Mutating an antibody against an Lrp/AsnC family regulator

The target is an Lrp/AsnC family transcriptional regulator from Acidimicrobiia.

Target sequence: MSTIDDTDREIIRHLQADGRMPYSQLGPLVGLSDAAARQRVNRLTAEGVIDIVAVTDPVKLGLGFQALLGISVADDARKIAIELGALPDCVYVVMTAGRYDLIVEVVCQDTPAFVGLSNSIRTMDGIETVDLMPYLGITKQTYDWGVG

Starting antibody Fv, with heavy (H:) and light (L:) chains each numbered sequentially and target residues left unprefixed: VH: QVQLVQSGAEVKKPGSSVKVSCKASGGSISLSEVSWVRQAPGQGLEWMGWIIAFFDYTNYAQKFQGRVIITADESSNTAYMELNSLKSEDTAVYYCAKEGPVTSSDGTESNTGIIGIWGQGTMVTVSS VL: DIVLTQTPLSLPVSLGDQASISCRSSQSLLNIFKSNNLHWYLQKPGQSPKLLIYKASRRASGVPDRFSGSGSGTDFTLKISRVEAEDLGVYFCSQMSEDLPITFGAGTKLELK

In silico complex, binder last:
């Protein structure tokens, strides 16, 4: 795994502002040729340092219901996490220490869809509890962490 | 431990209405499905509908659609079932029933989304 | 609606007998997680129903190990290995899938000969 250098960090900062920036623009900004900039971006992507994707607003896509599920399990939490991760409406699935074994964020259309999904999850073998935490509001939500 | 305590028995005339209460203690009903299930004398169990109080979200069995109203008051932790236009065939014990925890022998609480907690039942007799 | 057909409707036994009760569903109760949404309740005389078995085969807390559930999809069985007096009453199967309404079998009365 390559060490991230200062030029890599500068590339990442520009791509966080404009993920569609052409290499002909990016290269000069970081002191590289087009080819060198492309090569660095390809390496950063291949090594999993960055991932360039579209980010959506769920409400504008008709997905107006969001909630967190706190899940306790009797069985293998890893297996259950994989099964939950296969559900399209489960957009975030993590194994945790503490009160819950799994935390799951769900994004779905409306209350009937959420109730249906939560009831389906509660029927899974190995799940002991599913605590529902519907969102009352979102103060901050971001996926662009700093570069150091 | 969650307990459901229902209002007392009622004797009603045909054409009238009845409203049965179901007060929960030992846990909130806010985000739980609370069902109403009836049992005519000598007969089986018949699901009437449920409510999730926090969402004010109800579902009714088609047989009762238009005659049953299920409500809840979160501040009193109480669910209600009102059945209108009573007929003699509505004579039954009416149960409230809550999804919720099953405690294993090792003390582990399990919430499987399955009806696990029942009220004591309320006898409603419809006669002229 | 999902129809649950229980057989027999009446099951006379002597104490110590093995008892077997069948529940057949009009459609598969196996969900996408390969869990069967079929549950068993016992209603003793004068009492509310109590959960015995959930997800076809799992015993609820406090239920003796003489009770066992089996089956998958459309065909399910509840067995009592040695009937005791406290086991007498009416047994119901129920399905509580994502699809409403919730439905119950007609019941099987376990009673002394």
């Amino acid at each position: 795994m390559s060490t991230i250098d200062d030029t890599d960090r500068e590339i990442i900062r520009h791509l966080q502002a404009d993920g569609r920036m052409p290499y002909s623009q990016l290269g000069p900004l970081v002191g590289l040729s087009d080819a060198a900039a492309r090569q660095r971006v390809n390496r950063l992507t291949a090594e999993g340092v960055i991932d360039i994707v579209a980010v959506t607003d769920p409400v504008k896509l008709g997905l107006g219901f969001q909630a967190l599920l706190g899940i306790s399990v009797a069985d293998d939490a890893r297996k259950i996490a994989i099964e939950l991760g296969a559900l399209p409406d489960c957009v975030y699935v993590v194994m945790t220490a503490g009160r819950y074994d799994l935390i799951v964020e769900v994004v779905c259309q409306d209350t009937p869809a959420f109730v249906g999904l939560s009831n389906s999850i509660r029927t899974m073998d190995g799940i002991e509890t599913v605590d529902l935490m519907p969102y009352l509001g979102i103060t901050k939500q971001t996926y662009d962490w700093g570069v150091g | 431990q969650v307990q459901l305590v229902q209002s007392g028995a009622e004797v009603k005339k045909p054409g009238s209405s009845v409203k049965v209460s179901c007060k929960a203690s030992g846990g909130s009903i806010s985000l739980s499905e609370v069902s109403w299930v009836r049992q005519a004398p000598g007969q089986g169990l018949e699901w009437m509908g449920w409510i999730i109080a926090f969402f004010d979200y109800t579902n009714y069995a088609q047989k009762f659609q238009g005659r049953v109203i299920i409500t809840a008051d979160e501040s009193s932790n109480t669910a209600y079932m009102e059945l209108n236009s009573l007929k003699s065939e509505d004579t039954a014990v009416y149960y409230c029933a809550k999804e919720g925890p099953v405690t294993s022998s090792d003390g582990t609480e399990s919430n499987t989304g399955i009806i696990g907690i029942w009220g004591q039942g309320t006898m409603v007799t419809v006669s002229s | 609606d999902i129809v649950l057909t229980q057989t027999p409707l009446s099951l006379p036994v002597s104490l110590g007998d093995q008892a077997s009760i069948s529940c057949r569903s009009s459609q598969s109760l196996l969900n996408i997680f390969k869990s069967n949404n079929l549950h068993w309740y016992l209603q003793k005389p004068g009492q509310s129903p109590k959960l015995l078995i959930y997800k076809a085969s799992r015993r609820a807390s406090g239920v003796p190990d003489r009770f066992s559930g089996s089956g998958s999809g459309t065909d399910f069985t509840l067995k009592i290995s040695r009937v005791e007096a406290e086991d007498l009453g009416v047994y119901f199967c129920s399905q509580m899938s994502e699809d409403l309404p919730i439905t119950f079998g007609a019941g099987t009365k376990l009673e002394l000969k």

All structures and binding changes here are computed predictions, not observations.

The first step puts threonine in place of H:Leu31 and phenylalanine in place of H:Tyr57, and is computed to be strongly unfavorable. The leucine packs on Pro134, and the tyrosine on Thr111, Pro112 and Val115. The variant has no reliable pose, so either the smaller threonine or the missing tyrosine hydroxyl could be responsible.

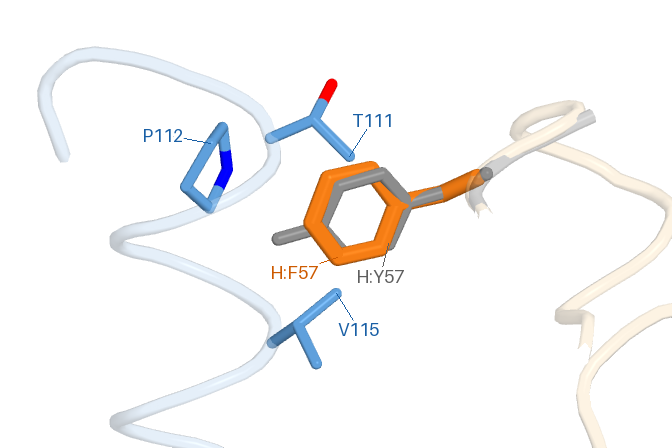
Phenylalanine in place of H:Tyr57 near Thr111, Pro112 and Val115, with the old side chain gray, the new one orange and target residues blue. These views use one predicted model apiece and draw its polar contacts as dashes; the description keeps to bonds found in a majority of the models.

With aspartate in place of both H:Glu33 and L:Ser35, the antibody is expected to be a much weaker binder. The original residues hydrogen-bond to Asn119 and the Thr123 backbone, respectively. No convincing complex emerges, though a new negative charge near Asp125 is one possible cost.

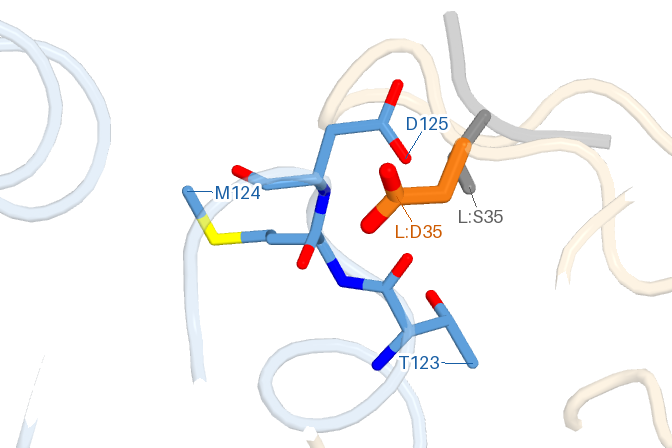
Aspartate in place of L:Ser35, overlaid on the earlier pose near Thr123, Met124 and Asp125.

Glutamate in place of H:Gly113, with isoleucine in place of L:Phe33, is computed to be unfavorable. The glycine only grazes Arg122, whereas the glutamate hydrogen-bonds to Asn119 and packs on Thr123. However, isoleucine scarcely reaches the Leu87, Ser120 and Met124 patch that the ring covers, a loss that may outweigh the gain.

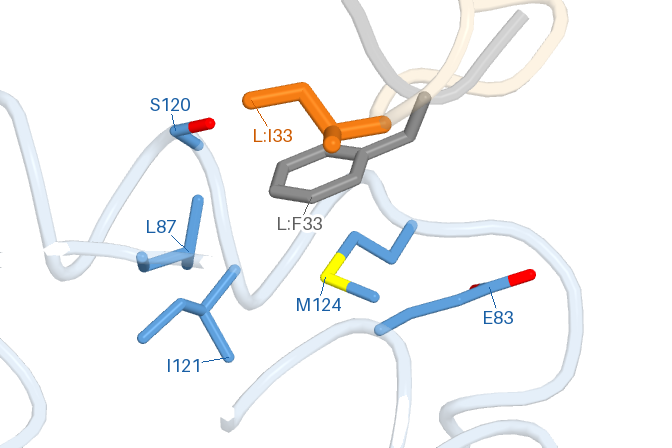
Isoleucine in place of L:Phe33 near Leu87, Ser120 and Met124.

Next come arginine in place of H:Phe55 and methionine in place of H:Tyr57, and a far weaker binder is expected. These CDR-H2 rings cover a largely nonpolar surface, with the phenylalanine on Phe65, Thr111, Phe114 and Pro134. Charge and flexibility probably suit it poorly, although the variant's pose is too uncertain to tell.

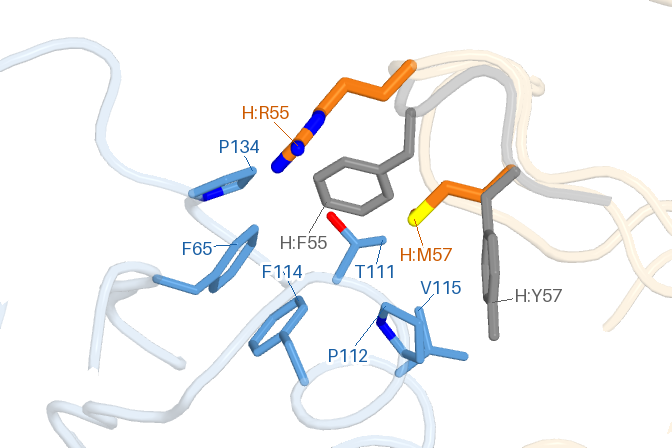
Arginine in place of H:Phe55 and methionine in place of H:Tyr57, overlaid on the earlier pose near Phe65, Phe114 and Val115.

Isoleucine in place of H:Leu31 and aspartate in place of H:Asn111 are together computed to be very unfavorable. The leucine rests on Pro134, while the asparagine forms a backbone hydrogen bond with Glu128 and packs on Thr129. Without a dependable pose, the contacts cannot explain the drop.

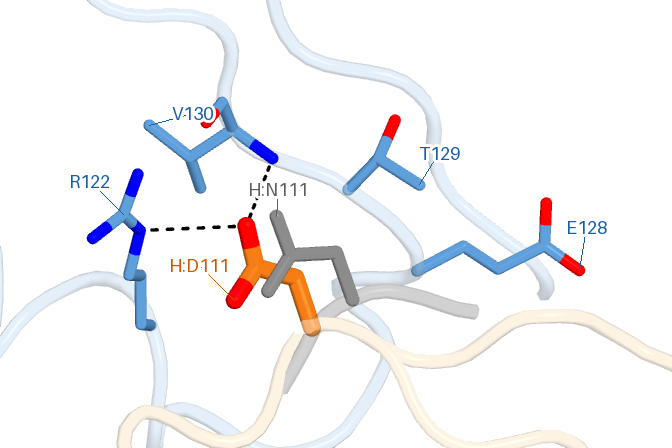
Aspartate in place of H:Asn111 near Arg122, Glu128 and Thr129.

Pairing aspartate in place of H:Asn111 with glycine in place of H:Ser110 is computed to be roughly neutral. Glycine gives up the serine's hydrogen bond and packing with Glu128, while aspartate keeps the asparagine's contacts and adds a salt bridge to Arg122. These effects may cancel. Aspartate is therefore tolerable here, at least beside glycine, but the working design remains the starting one.

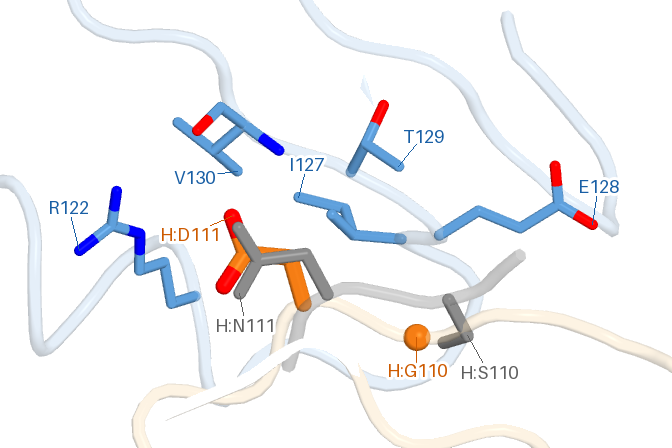
Glycine in place of H:Ser110 and aspartate in place of H:Asn111 near Arg122, Glu128 and Thr129.

A variant with isoleucine in place of H:Tyr57 and aspartate in place of L:Glu98 is expected to be a much weaker binder. It cannot be placed reliably. Isoleucine lacks the flat face that tyrosine lays on Pro112 and Val115, and aspartate may be too short for the glutamate's hydrogen bond to Ser120.

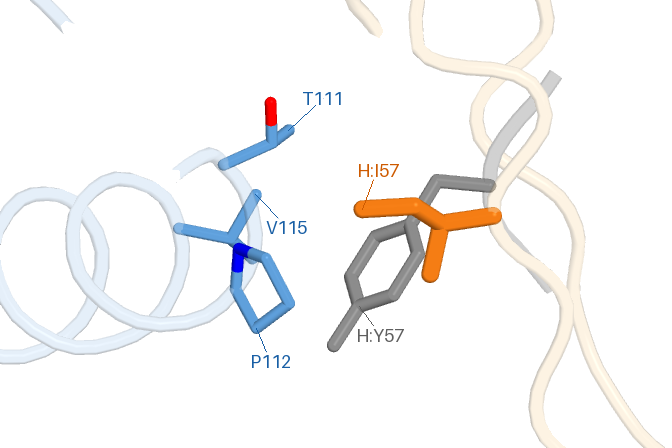
Isoleucine in place of H:Tyr57 near Thr111, Pro112 and Val115.

Aspartate in place of H:Glu33, now with tyrosine in place of H:Phe55, is computed to be strongly unfavorable. One mutation shortens the partner of Asn119, and the other brings a hydroxyl to the nonpolar surface around Phe65. No trustworthy pose is available to separate their effects.

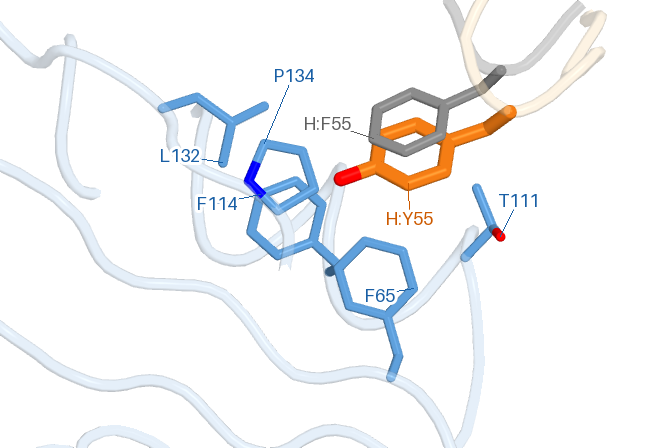
Tyrosine in place of H:Phe55 near Phe65, Phe114 and Pro134.

Proline in place of H:Tyr57, with leucine in place of L:Arg58, is expected to give a far weaker binder. The pose is again unresolved. Proline removes the aromatic cover of Pro112 and Val115 and constrains the backbone, while leucine cannot form the arginine's salt bridge with Asp125.

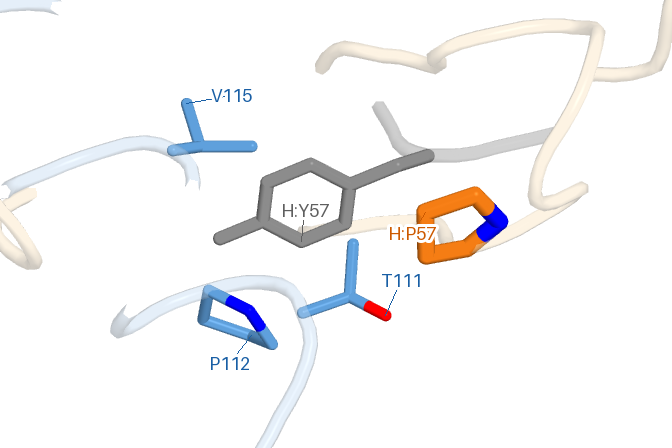
Proline in place of H:Tyr57 near Thr111, Pro112 and Val115.

Leucine in place of L:Asn37 and lysine in place of L:Arg58 are computed to be favorable. Leucine packs on Thr123 as asparagine does, perhaps suiting its methyl group better, and lysine preserves the salt bridge with Asp125. Nearby, L:Lys55 gains a salt bridge to Asp125 and L:Ser35 packs on Thr123, although H:Ser110 loses its hydrogen bond to Glu128. This variant becomes the working design.

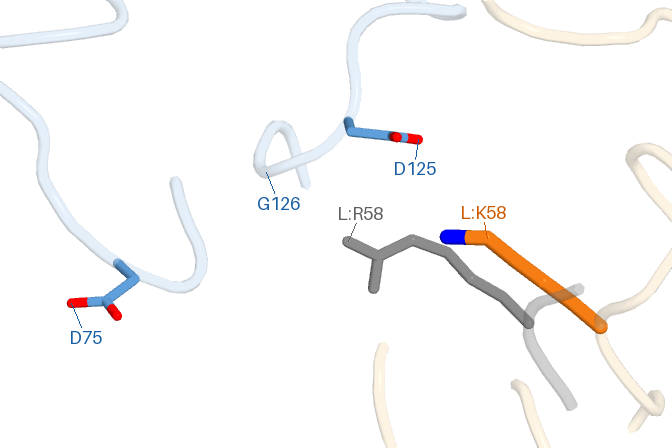
Lysine in place of L:Arg58 near Asp75, Asp125 and Gly126.

With tyrosine in place of both H:Phe55 and L:Phe33, a weaker binder than the working design is expected. Both rings stay on the target, but the heavy-chain ring loses Pro134 and the light-chain ring loses Leu87. The salt bridge from L:Lys55 to Asp125 also disappears. The hydroxyls may be unwelcome on these greasy patches.

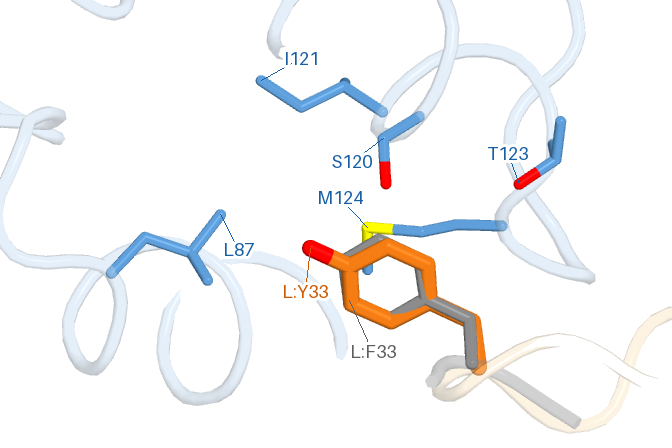
Tyrosine in place of L:Phe33 near Leu87, Ser120 and Met124.

Putting serine in place of L:Asn36 and asparagine back in place of L:Leu37 is computed to be unfavorable. Position 36 makes no lasting contact either way, and position 37 still packs on Thr123. However, L:Ser35 loses its packing there, and L:Lys55 trades its salt bridge for a hydrogen bond to the Arg122 backbone. This suggests that leucine supports the neighboring contacts, though the serine may also contribute.

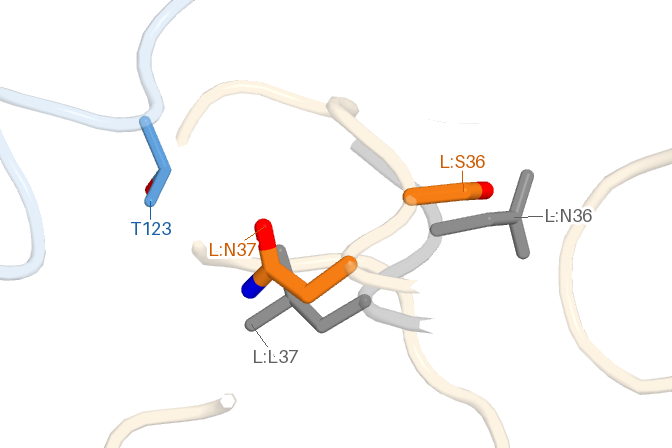
Serine in place of L:Asn36 and asparagine in place of L:Leu37 near Thr123.

Methionine in place of H:Glu33, with arginine in place of L:Pro101, is expected to make a stronger binder. Neither new residue contacts the target steadily, nor does the old proline, and the glutamate's hydrogen bond to Asn119 is gone. The benefit seems indirect: H:Phe55 and L:Leu100 gain packing on Val115, and H:Ser110 on Glu128, while L:Glu98 lets go of Ser120. Both mutations join the working design.

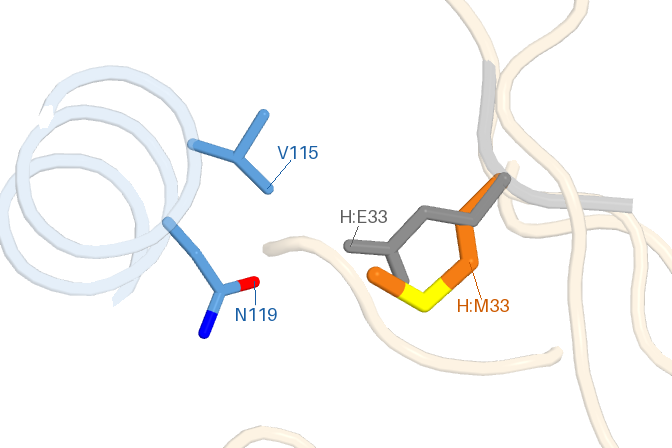
Methionine in place of H:Glu33 near Val115 and Asn119.

Serine in place of H:Thr112 and alanine in place of L:Ile32 are computed to make little difference. Serine packs on Arg122, which threonine only brushes, and H:Asn111 also gains packing there, but H:Ser110 loses its packing on Glu128. Position 32 has no steady contact in either form. The working design is unchanged.

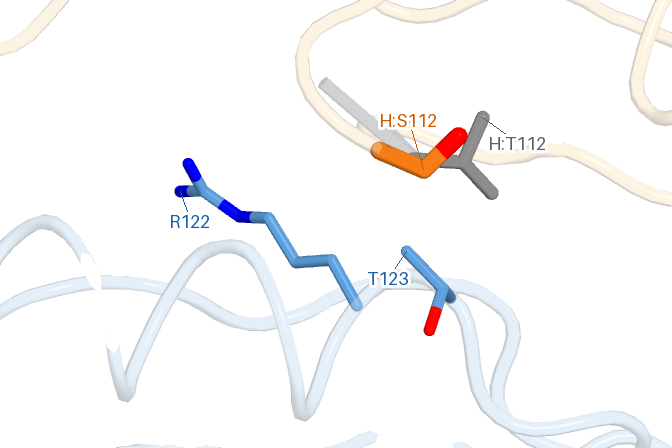
Serine in place of H:Thr112 near Arg122 and Thr123.

With glutamine in place of H:Glu109 and serine in place of L:Asn31, the antibody is expected to bind about as well as before. Both glutamate and glutamine merely skim Glu128 and Thr129. Serine loses the asparagine's hydrogen bond to Thr123, perhaps offset by new packing from L:Lys55 on that residue. Neither mutation is kept.

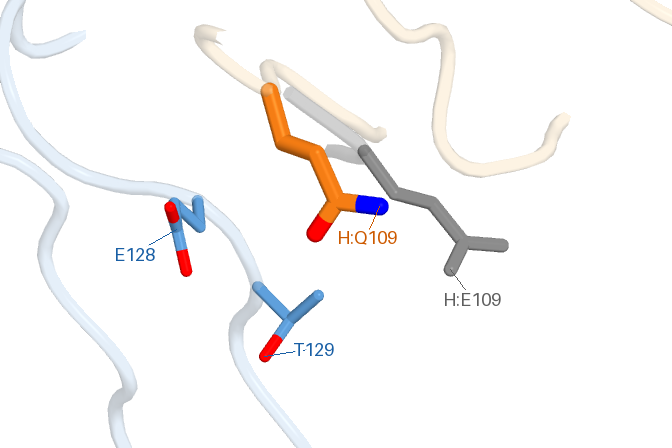
Glutamine in place of H:Glu109 near Glu128 and Thr129.

Glycine in place of H:Phe54, with lysine in place of L:Phe33, is computed to be highly unfavorable. One ring is stripped from Pro134, and the other gives way to a charge beside Leu87 and Met124. Lost hydrophobic packing is a plausible cause, though no credible pose is found.

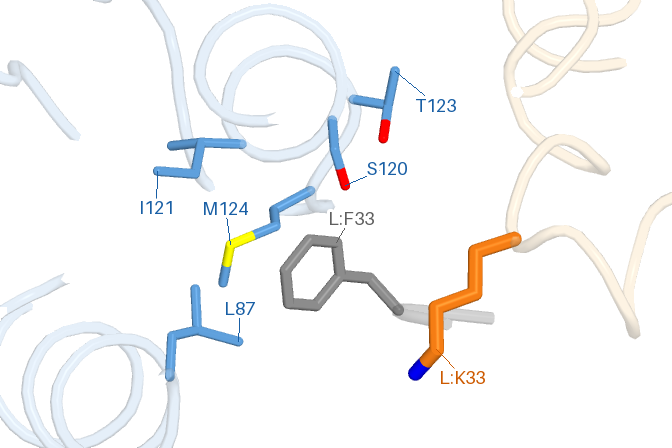
Lysine in place of L:Phe33, overlaid on the earlier pose near Leu87, Ser120 and Met124.

Aspartate in place of H:Tyr57 and methionine in place of H:Asn111 are expected to yield a much weaker binder. Aspartate brings charge to the tyrosine's site on Pro112 and Val115. In the working design, the asparagine makes hydrogen bonds with Arg122, Glu128 and Val130, each involving backbone, and methionine may fit this polar spot poorly. The variant's own contacts remain uncertain.

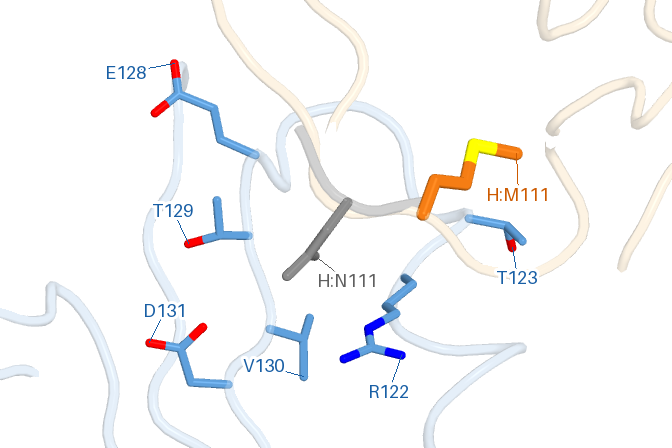
Methionine in place of H:Asn111, overlaid on the earlier pose near Arg122, Glu128 and Val130.

The best design overall carries H:Met33, L:Leu37, L:Lys58 and L:Arg101. It is expected to be a far stronger binder than the starting antibody, with moderate confidence in its modelled interface.

Final sequence: VH: QVQLVQSGAEVKKPGSSVKVSCKASGGSISLSMVSWVRQAPGQGLEWMGWIIAFFDYTNYAQKFQGRVIITADESSNTAYMELNSLKSEDTAVYYCAKEGPVTSSDGTESNTGIIGIWGQGTMVTVSS VL: DIVLTQTPLSLPVSLGDQASISCRSSQSLLNIFKSNLLHWYLQKPGQSPKLLIYKASKRASGVPDRFSGSGSGTDFTLKISRVEAEDLGVYFCSQMSEDLRITFGAGTKLELK

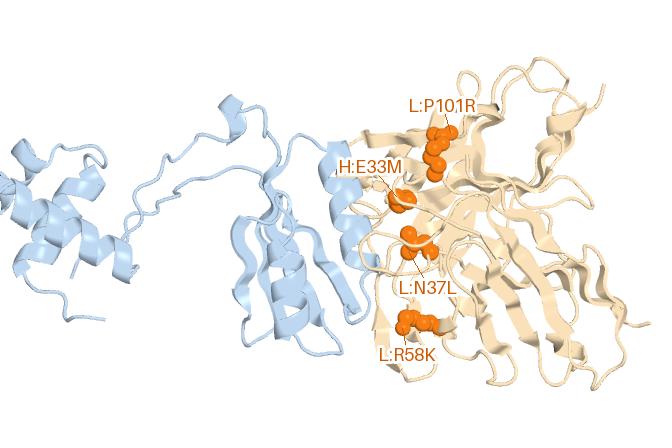
The final complex, with the target pale blue, the antibody pale orange and the mutated side chains as orange spheres.

The predictions favor aromatic cover on two patches of this target. H:Phe54, H:Phe55 and H:Tyr57, assisted by H:Leu31, H:Ile52 and L:Leu100, cover the surface around Phe65, Pro112, Phe114, Val115 and Pro134, while L:Phe33 covers Leu87 and Met124. Every variant that alters one of these rings fares worse, even with a simple exchange between phenylalanine and tyrosine, although each also carries a second mutation.

Polar contacts supply the rest. The models favor asparagine, or possibly aspartate, at H:111 against the Glu128 to Val130 strand, H:Glu99 opposite Arg122, and positive charge near Asp125, supplied by L:Lys55 in the final model. Leucine appears to suit L:37 beside Thr123, and methionine is accepted at H:33 alongside L:Arg101. The changes to avoid, by these predictions, are shrinking the rings, bringing charge onto the nonpolar patches, and placing aspartate at H:33.